# Tuning a nanobody against cytochrome C

The target is cytochrome C from Vulcanimicrobiota bacterium.

Target sequence: MLLSLSSLPALILGAPGATRAAASRADAGAVVRGRYLVLIGNCNDCHTPGWRDSDGTLPQSQWLTGNRIGFRGAWGTSYPANLRLEFQMLGEDQWAIAIRTRGGHPPMPWHDLRVLTPADRHAIYAFIKSLGGAGVPAPAALPPWREPATPYIETRPRNPSSAS

Starting nanobody, numbered sequentially along the chain: EVQLVESGGGTVQPGGSLRLSCEVSGTIIDFEQLGWDRQAPGKQRELVATIRLLGIIDYADSVKGRFAISRDKDKNTVYLEMNNLKPEDTAVYYCDVLPGFQIFGPGPFSWGQGTQVTVSS

Folding the sequences together gives this model.
């Protein structure tokens, strides 16, 4: 009794995995670099509640959710934004335009952000985007005639008592 | 630099409706925050409604459910629909703006000259 074995040719499935893996490694590298840039750029100092009190040890799940402590000056009162929520709505092209063109109130260092290289600008975006959305929006900015109900830091220099 | 012109004020009876408009012009490319505030005679100025760049809207408790803020991005115009008006809504209404994109430093809050809303009993 002879059974004919049908030979099927080996099907070589071309996988785009090498191209996808290279893109994934580039994205992972940008995320790692972005995390570093966020840390040394002090984004957490203002945008992460309790960061300084923890000596920078808060878990990454709590990073960059914005703050209810205001910064008050001649312009009124501004609040560190919830970057987790804003970056879910913000496209990378909008981010690039924003940091090249925006000014803002102290202490936000827009002038330092403007000197970021395109790669580092992308890295920061990639990292913050990777955190996903969390928390609630920070309070809206207040005009100069409105005193905040929240705690705030007065940013205006004060003159010493001048009895002179 | 930023110019704001409010319009649409007037006199209405209690329960009436008005629509305020604010045209924003100047060298601003975009807005961080737009809003309405009001000042009644003898009272402090108060925030009424705000709309932020990403669509977050806030209202004062006294106007929630009666007032609606919106914007027309194409015309740089913000609106305040005021429904079920009450005598305590009588005030001068001001439009305000916090500019978003500024090349030469922080954009200050700016506001217009206001439009009178009178709700007569």
């Amino acid at each position: 009794m002879l059974l004919s074995l049908s030979s099927l040719p080996a099907l070589i499935l071309g996988a785009p995995g090498a191209t996808r893996a290279a893109a994934s490694r580039a994205d992972a590298g940008a995320v790692v670099r972005g995390r570093y840039l966020v840390l040394i750029g002090n984004c957490n100092d203002c945008h992460t509640p309790g960061w300084r009190d923890s000596d920078g040890t808060l878990p990454q799940s709590q990073w960059l959710t914005g703050n209810r402590i205001g910064f008050r000056g001649a312009w009124g009162t501004s609040y560190p934004a919830n970057l987790r929520l804003e970056f879910q709505m913000l496209g990378e092209d909008q981010w690039a335009i924003a940091i090249r063109t925006r000014g803002g109130h102290p202490p936000m260092p827009w002038h330092d952000l403007r000197v970021l290289t395109p790669a580092d600008r992308h890295a920061i975006y990639a990292f913050i985007k990777s955190l996903g959305g969390a928390g609630v929006p920070a309070p809206a900015a207040l005009p100069p005639w409105r005193e905040p109900a929240t705690p705030y830091i007065e940013t205006r220099p004060r003159n010493p008592s001048s009895a002179s | 630099e930023v110019q704001l012109v409010e319009s649409g004020g007037g006199t209405v009876q209690p329960g009436g409706s008005l629509r305020l408009s604010c045209e924003v012009s100047g060298t601003i490319i975009d807005f961080e925050q737009l809003g309405w505030d009001r000042q009644a005679p003898g009272k402090q100025r108060e925030l009424v409604a705000t709309i932020r760049l990403l669509g977050i809207i806030d209202y004062a408790d006294s106007v929630k459910g009666r007032f609606a803020i919106s914007r027309d991005k194409d015309k740089n115009t913000v609106y305040l629909e005021m429904n079920n008006l009450k005598p305590e809504d009588t005030a001068v209404y001001y439009c305000d703006v916090l500019p978003g994109f500024q090349i030469f430093g922080p954009g200050p809050f700016s506001w217009g000259q206001g439009t009178q809303v009178t709700v007569s009993s």

Every structure and effect on binding described here comes from computer prediction, not measurement.

## Step 1: Leu54Phe

Would you keep the Leu54Phe variant or drop it?

Result: Either way; predicted binding doesn't shift. In CDR2, leucine rests against the target's helical Glu86 and Met89. Phenylalanine keeps Glu86 and trades Met89 for Leu90, apparently an even exchange of hydrophobic partners. The starting design remains the parent sequence.

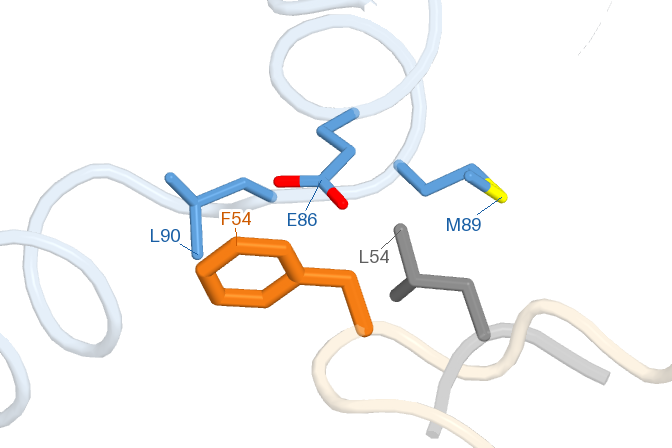
Leu54Phe beside target Glu86, Met89 and Leu90, with the old side chain gray, the new one orange and target residues blue. Each close-up shows one of several predicted models, with close polar atoms joined by dashes; some don't hold up in repeat predictions, and the text doesn't count them.

## Step 2: Asp58Gly

Does Asp58Gly weaken the interaction between binder and target?

Result: Yes, the predicted interaction weakens. This CDR2 aspartate only grazes target Ala140, yet with glycine the binder cannot be placed reliably. So faint a contact explains little; glycine may loosen CDR2 itself. Asp58 stays.

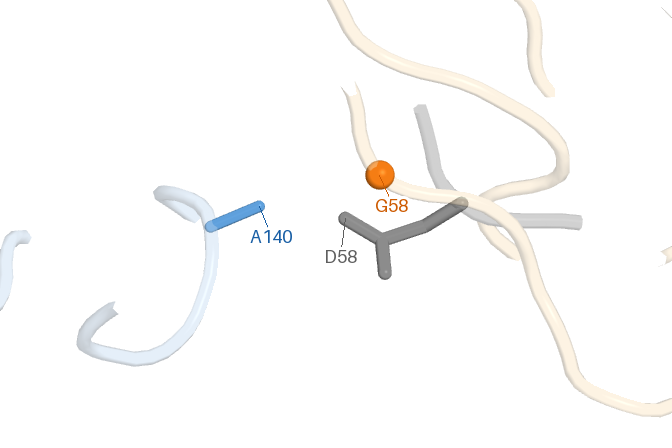
Asp58Gly near target Ala140.

## Step 3: Phe101Ile

Should Phe101Ile go into the affinity-maturation round?

Result: Optional; predicted binding seems unaffected. The CDR3 phenylalanine brushes target Thr101 and Arg102. With isoleucine the binder shifts, lightly touching target Leu90, Ala98 and Arg102. Neither side chain appears to contribute much, and the parent sequence is unchanged.

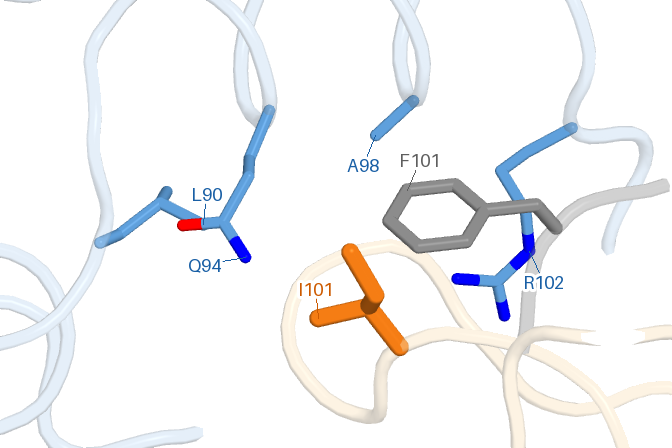
Phe101Ile near target Leu90, Gln94, Ala98 and Arg102, with the old binder overlaid on the new pose.

## Step 4: Gln102Glu

Does Gln102Glu compromise recognition of the target?

Result: No, predicted recognition improves. Glutamine in CDR3 skims target Thr101, Arg102 and Gly103, whereas glutamate settles against Gly103. That firmer contact may help, but no salt bridge appears that would credit the new charge. Glu102 enters the parent sequence.

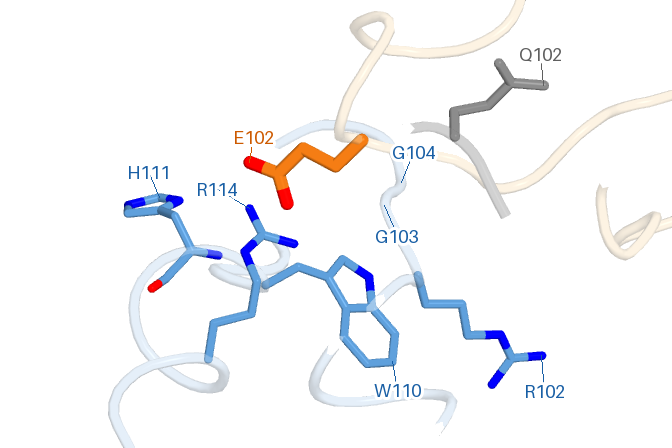
Gln102Glu near target Arg102, Gly103, Gly104 and Arg114, with the old binder overlaid on the new pose.

## Step 5: Gly100Leu

Is this binder improved by Gly100Leu?

Result: It appears not; the prediction hardly changes. The CDR3 glycine makes a backbone-to-backbone hydrogen bond with target Gly103. Leucine instead leans on target Arg102, perhaps making up in packing for the lost bond. Gly100 is retained.

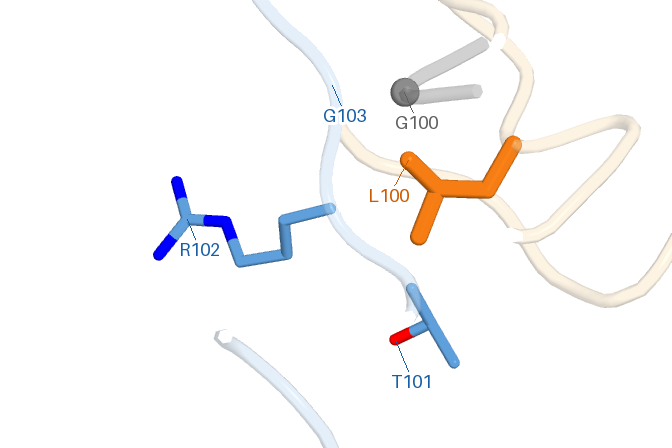
Gly100Leu beside target Thr101, Arg102 and Gly103, with the old binder overlaid on the new pose.

## Step 6: Arg52Phe

Would you keep the Arg52Phe variant or drop it?

Result: Drop it; predicted binding suffers badly. This CDR2 arginine hydrogen-bonds to the backbone of target Ala138 and Pro139 and lies against Ala140. Phenylalanine has no side-chain donor for those bonds, which probably explains why no convincing complex emerges.

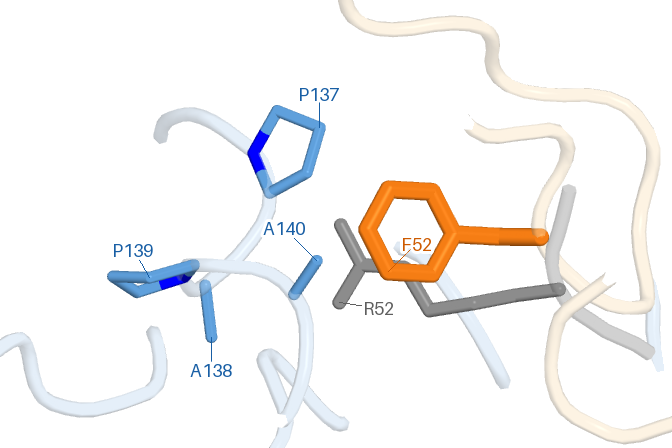
Arg52Phe beside target Pro137, Ala138, Pro139 and Ala140.

## Step 7: Thr50Ile

Does Thr50Ile weaken the interaction with the target?

Result: Yes, the predicted interaction weakens sharply. Threonine in CDR2 makes only glancing contact with target Ala140, but with isoleucine the binder's placement becomes uncertain. Extra bulk or the missing hydroxyl could be responsible. Thr50 stays.

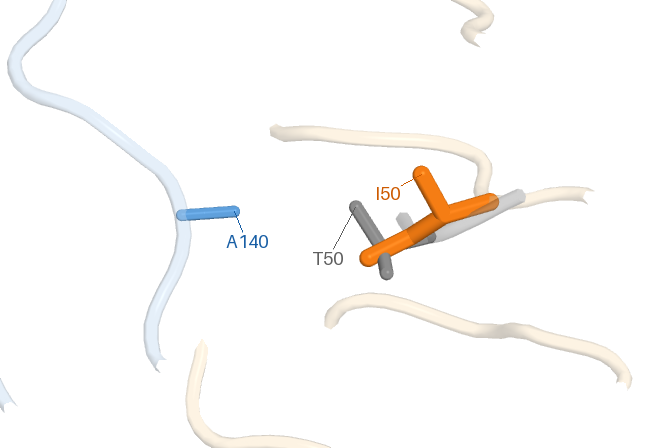
Thr50Ile near target Ala140.

## Step 8: Glu102Arg

Should Glu102Arg go into the affinity-maturation round?

Result: Yes; it seems to boost predicted binding. Where glutamate rested on target Gly103, this CDR3 arginine lies along target Thr101 and Arg114, and its backbone hydrogen-bonds to that of Thr101. These contacts apparently outweigh any repulsion from Arg114's like charge. Arginine joins the parent sequence.

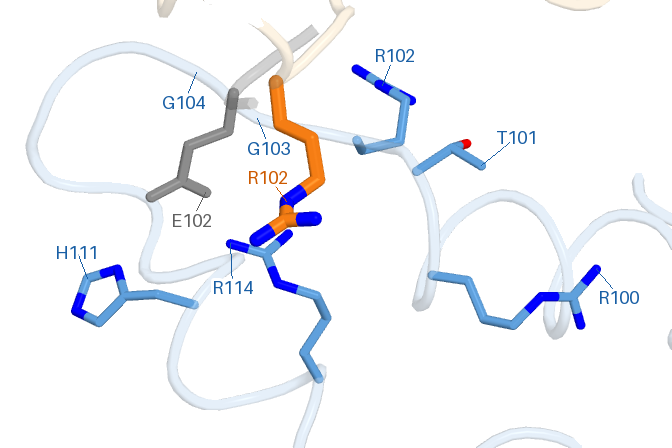
Glu102Arg near target Arg100, Thr101, Gly103 and Arg114.

## Step 9: Phe109Val

Does Phe109Val compromise recognition of the target?

Result: Yes, predicted recognition is severely compromised. The CDR3 phenylalanine covers target Ala141, Leu142, Pro143 and Pro144, a nonpolar loop stretch well suited to an aromatic ring. Valine is probably too short to span it, and no dependable binding arrangement is found. Phe109 stays.

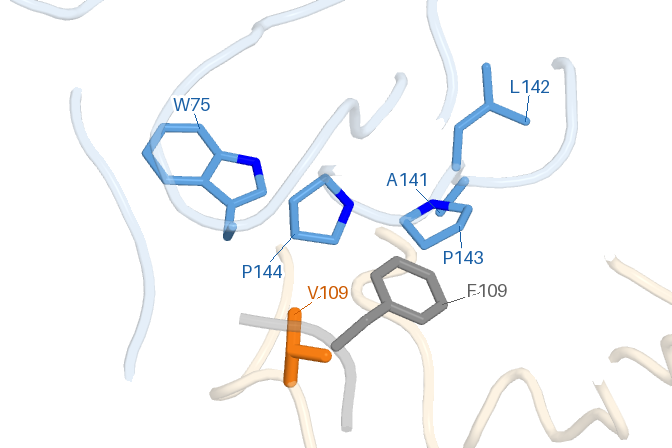
Phe109Val beside target Trp75, Ala141, Leu142, Pro143 and Pro144.

## Step 10: Arg52Glu

Is this binder improved by Arg52Glu?

Result: It appears not; predicted binding worsens greatly. Arginine's bonds to the backbone of target Ala138 and Pro139 give way to an unresolved interface. Like phenylalanine, glutamate cannot donate to backbone carbonyls, suggesting that polarity alone is not enough. Arg52 is kept.

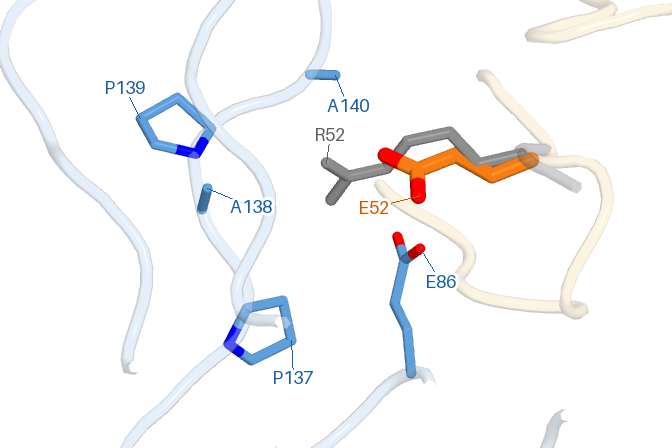
Arg52Glu near target Glu86 and Pro137 through Ala140, with the variant overlaid on the earlier pose.

## Step 11: Gln33Trp

Would you keep the Gln33Trp variant or drop it?

Result: Drop it; predicted binding falls steeply. The CDR1 glutamine sits against target Ala141 and hydrogen-bonds to its backbone. Tryptophan leaves the binder without a credible position, probably because its rigid ring crowds the loop and cannot reproduce that bond.

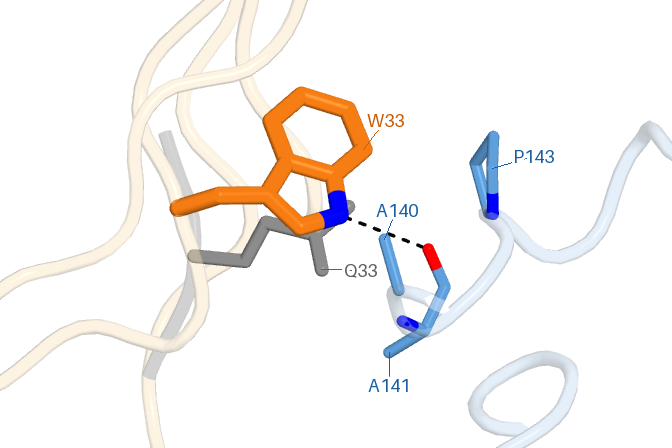
Gln33Trp beside target Ala140, Ala141 and Pro143.

## Step 12: Phe101His

Does Phe101His weaken the interaction with the target?

Result: No, the predicted interaction tightens. Both rings only brush target Thr101 and Gly103 from CDR3, so local contacts don't explain the gain. Elsewhere, binder Gln33 now also meets target Ala140, hinting at better overall seating. His101 is carried into the parent sequence.

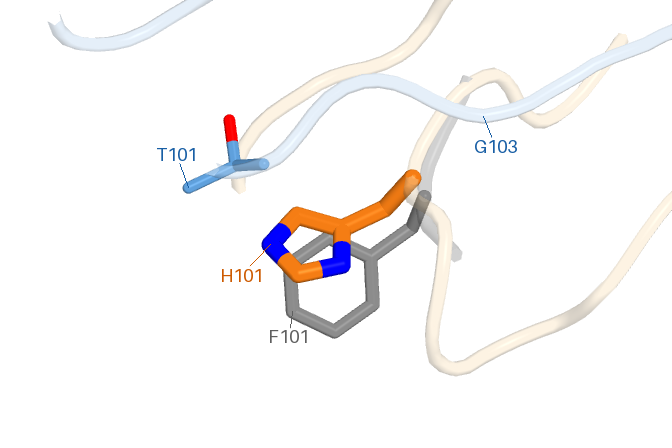
Phe101His near target Thr101 and Gly103.

## Step 13: Arg102Glu

Should Arg102Glu go into the affinity-maturation round?

Result: No; it seems to undermine predicted binding. With His101 present, the binder's arginine hydrogen-bonds to the backbone of target Arg100 and Thr101 and lies against Thr101 and Arg114. Glutamate holds no lasting contact, and binder Gln33 leaves target Ala140. Reach and hydrogen bonding seem to matter more than complementing Arg114's charge, so arginine stays.

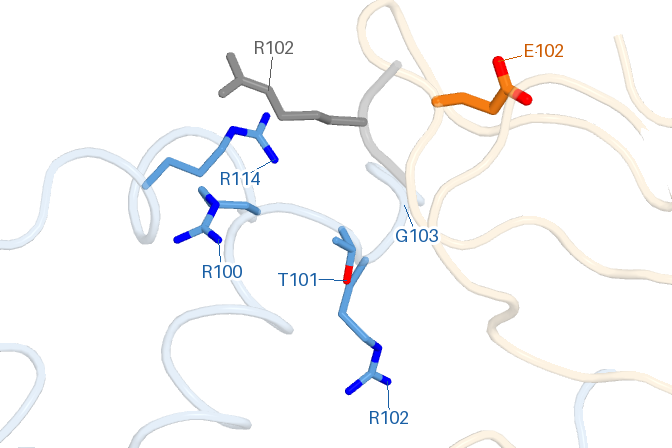
Arg102Glu near target Arg100, Thr101, Gly103 and Arg114.

## Step 14: Thr50Arg

Does Thr50Arg compromise recognition of the target?

Result: Yes, predicted recognition is heavily compromised. Threonine now sits against target Ala140, while arginine finds no stable partner and the binder shifts. Binder Ile56 loses target Met89, binder Leu98 loses target His105, and binder Gly100 loses its bond to target Gly103. The long side chain probably doesn't fit, and it is discarded.

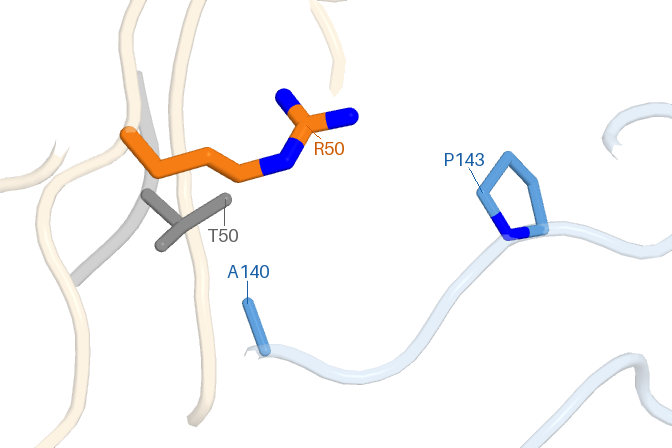
Thr50Arg near target Ala140 and Pro143.

## Step 15: Pro108Phe

Is this binder improved by Pro108Phe?

Result: It appears not; predicted binding is much worse. The CDR3 proline grazes target Ala74 and Trp75. Phenylalanine presses against both, and binder Gly107 gains a backbone hydrogen bond to target His105. However, binder Gln33 loses target Ala140, and binder Arg102 loses its packing against target Thr101. The local gain may unseat the wider interface, so Pro108 stays.

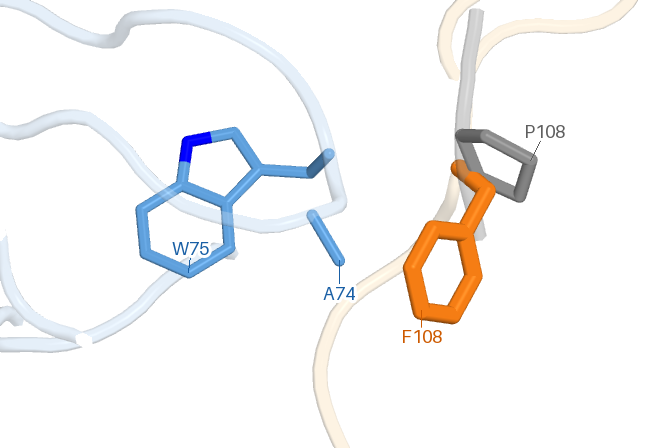
Pro108Phe beside target Ala74 and Trp75.

## Step 16: Pro106Gly

Would you keep the Pro106Gly variant or drop it?

Result: Either way; predicted binding holds about level. This CDR3 proline lightly touches target Gly104 and His105. Glycine skims both, plus Trp75, and binder Gly107 gains a backbone hydrogen bond to His105. Added flexibility may offset that bond. The parent sequence keeps proline.

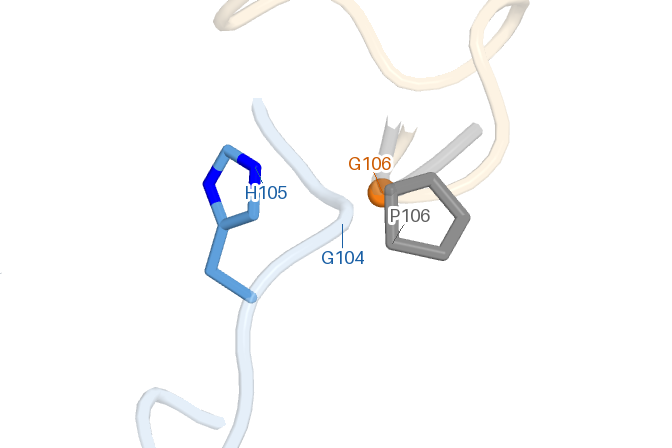
Pro106Gly near target Gly104 and His105.

## Step 17: Thr50Asn

Does Thr50Asn weaken the interaction with the target?

Result: Yes, the predicted interaction weakens. Threonine's packing against target Ala140 dwindles to a graze, binder Gln33 also loses Ala140, and binder Arg52 loses its bond to target Pro139. Alongside isoleucine and arginine, asparagine suggests that this site needs threonine's compact shape, not just a polar group. Thr50 stays.

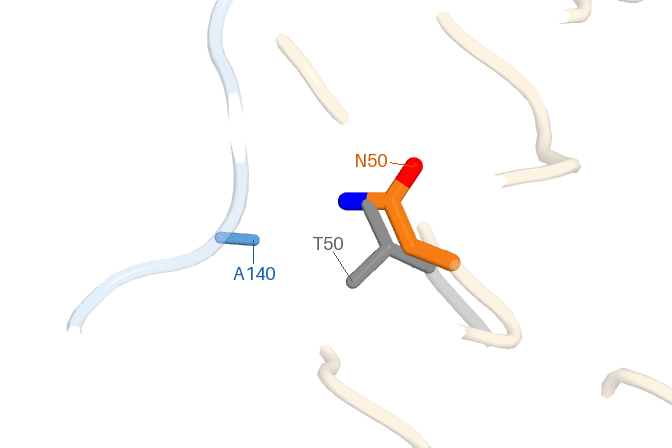
Thr50Asn near target Ala140.

## Step 18: Leu98Ile

Should Leu98Ile go into the affinity-maturation round?

Result: No; it seems to undermine predicted binding greatly. Both CDR3 side chains rest on target His105. Yet with isoleucine, binder Gln33 loses target Ala140, framework Leu47 loses target Trp145, and binder Gly100 loses its bond to target Gly103. Branching nearer the backbone may distort the base of CDR3. Leu98 stays.

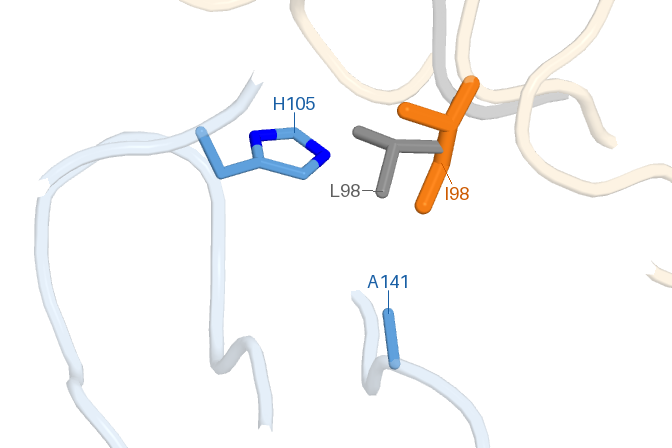
Leu98Ile near target His105 and Ala141.

## What this target wants from a binder

The best design carries Phe101His and Gln102Arg, the latter reached through glutamate. Its predicted binding is far better than the starting design's, although the modelled interface is only moderately certain.

Final sequence: EVQLVESGGGTVQPGGSLRLSCEVSGTIIDFEQLGWDRQAPGKQRELVATIRLLGIIDYADSVKGRFAISRDKDKNTVYLEMNNLKPEDTAVYYCDVLPGHRIFGPGPFSWGQGTQVTVSS

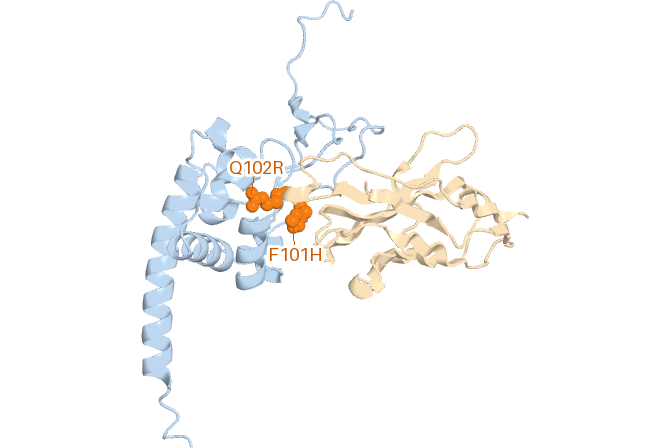
The final complex, with the target pale blue, the binder pale orange and the side chains that differ from the start as orange spheres.

The predictions favor a close fit to the target's proline-rich loop from Pro137 to Trp145. The binder's Arg52 and Gln33 hydrogen-bond to its backbone, compact Thr50 meets Ala140, and aromatic Phe109 covers Ala141 through Pro144. Framework residues Asp37, Arg45, Leu47 and Trp111, never varied here, surround target Trp145. Beside this loop, hydrophobic Leu54 and Ile56 of the binder meet target Met89.

In CDR3, the predictions favor leucine at 98 against target His105, histidine at 101, and arginine at 102 to reach the backbone of target Arg100 and Thr101. Binder positions 54, 100 and 106 each tolerate the one alternative tried.

The substitutions to avoid, as modelled, are those that remove Arg52's donors, enlarge binder positions 33, 50 or 108, shrink Phe109, move Leu98's branch or put glycine at 58. Local packing or an opposite charge is not favored when it costs contacts elsewhere.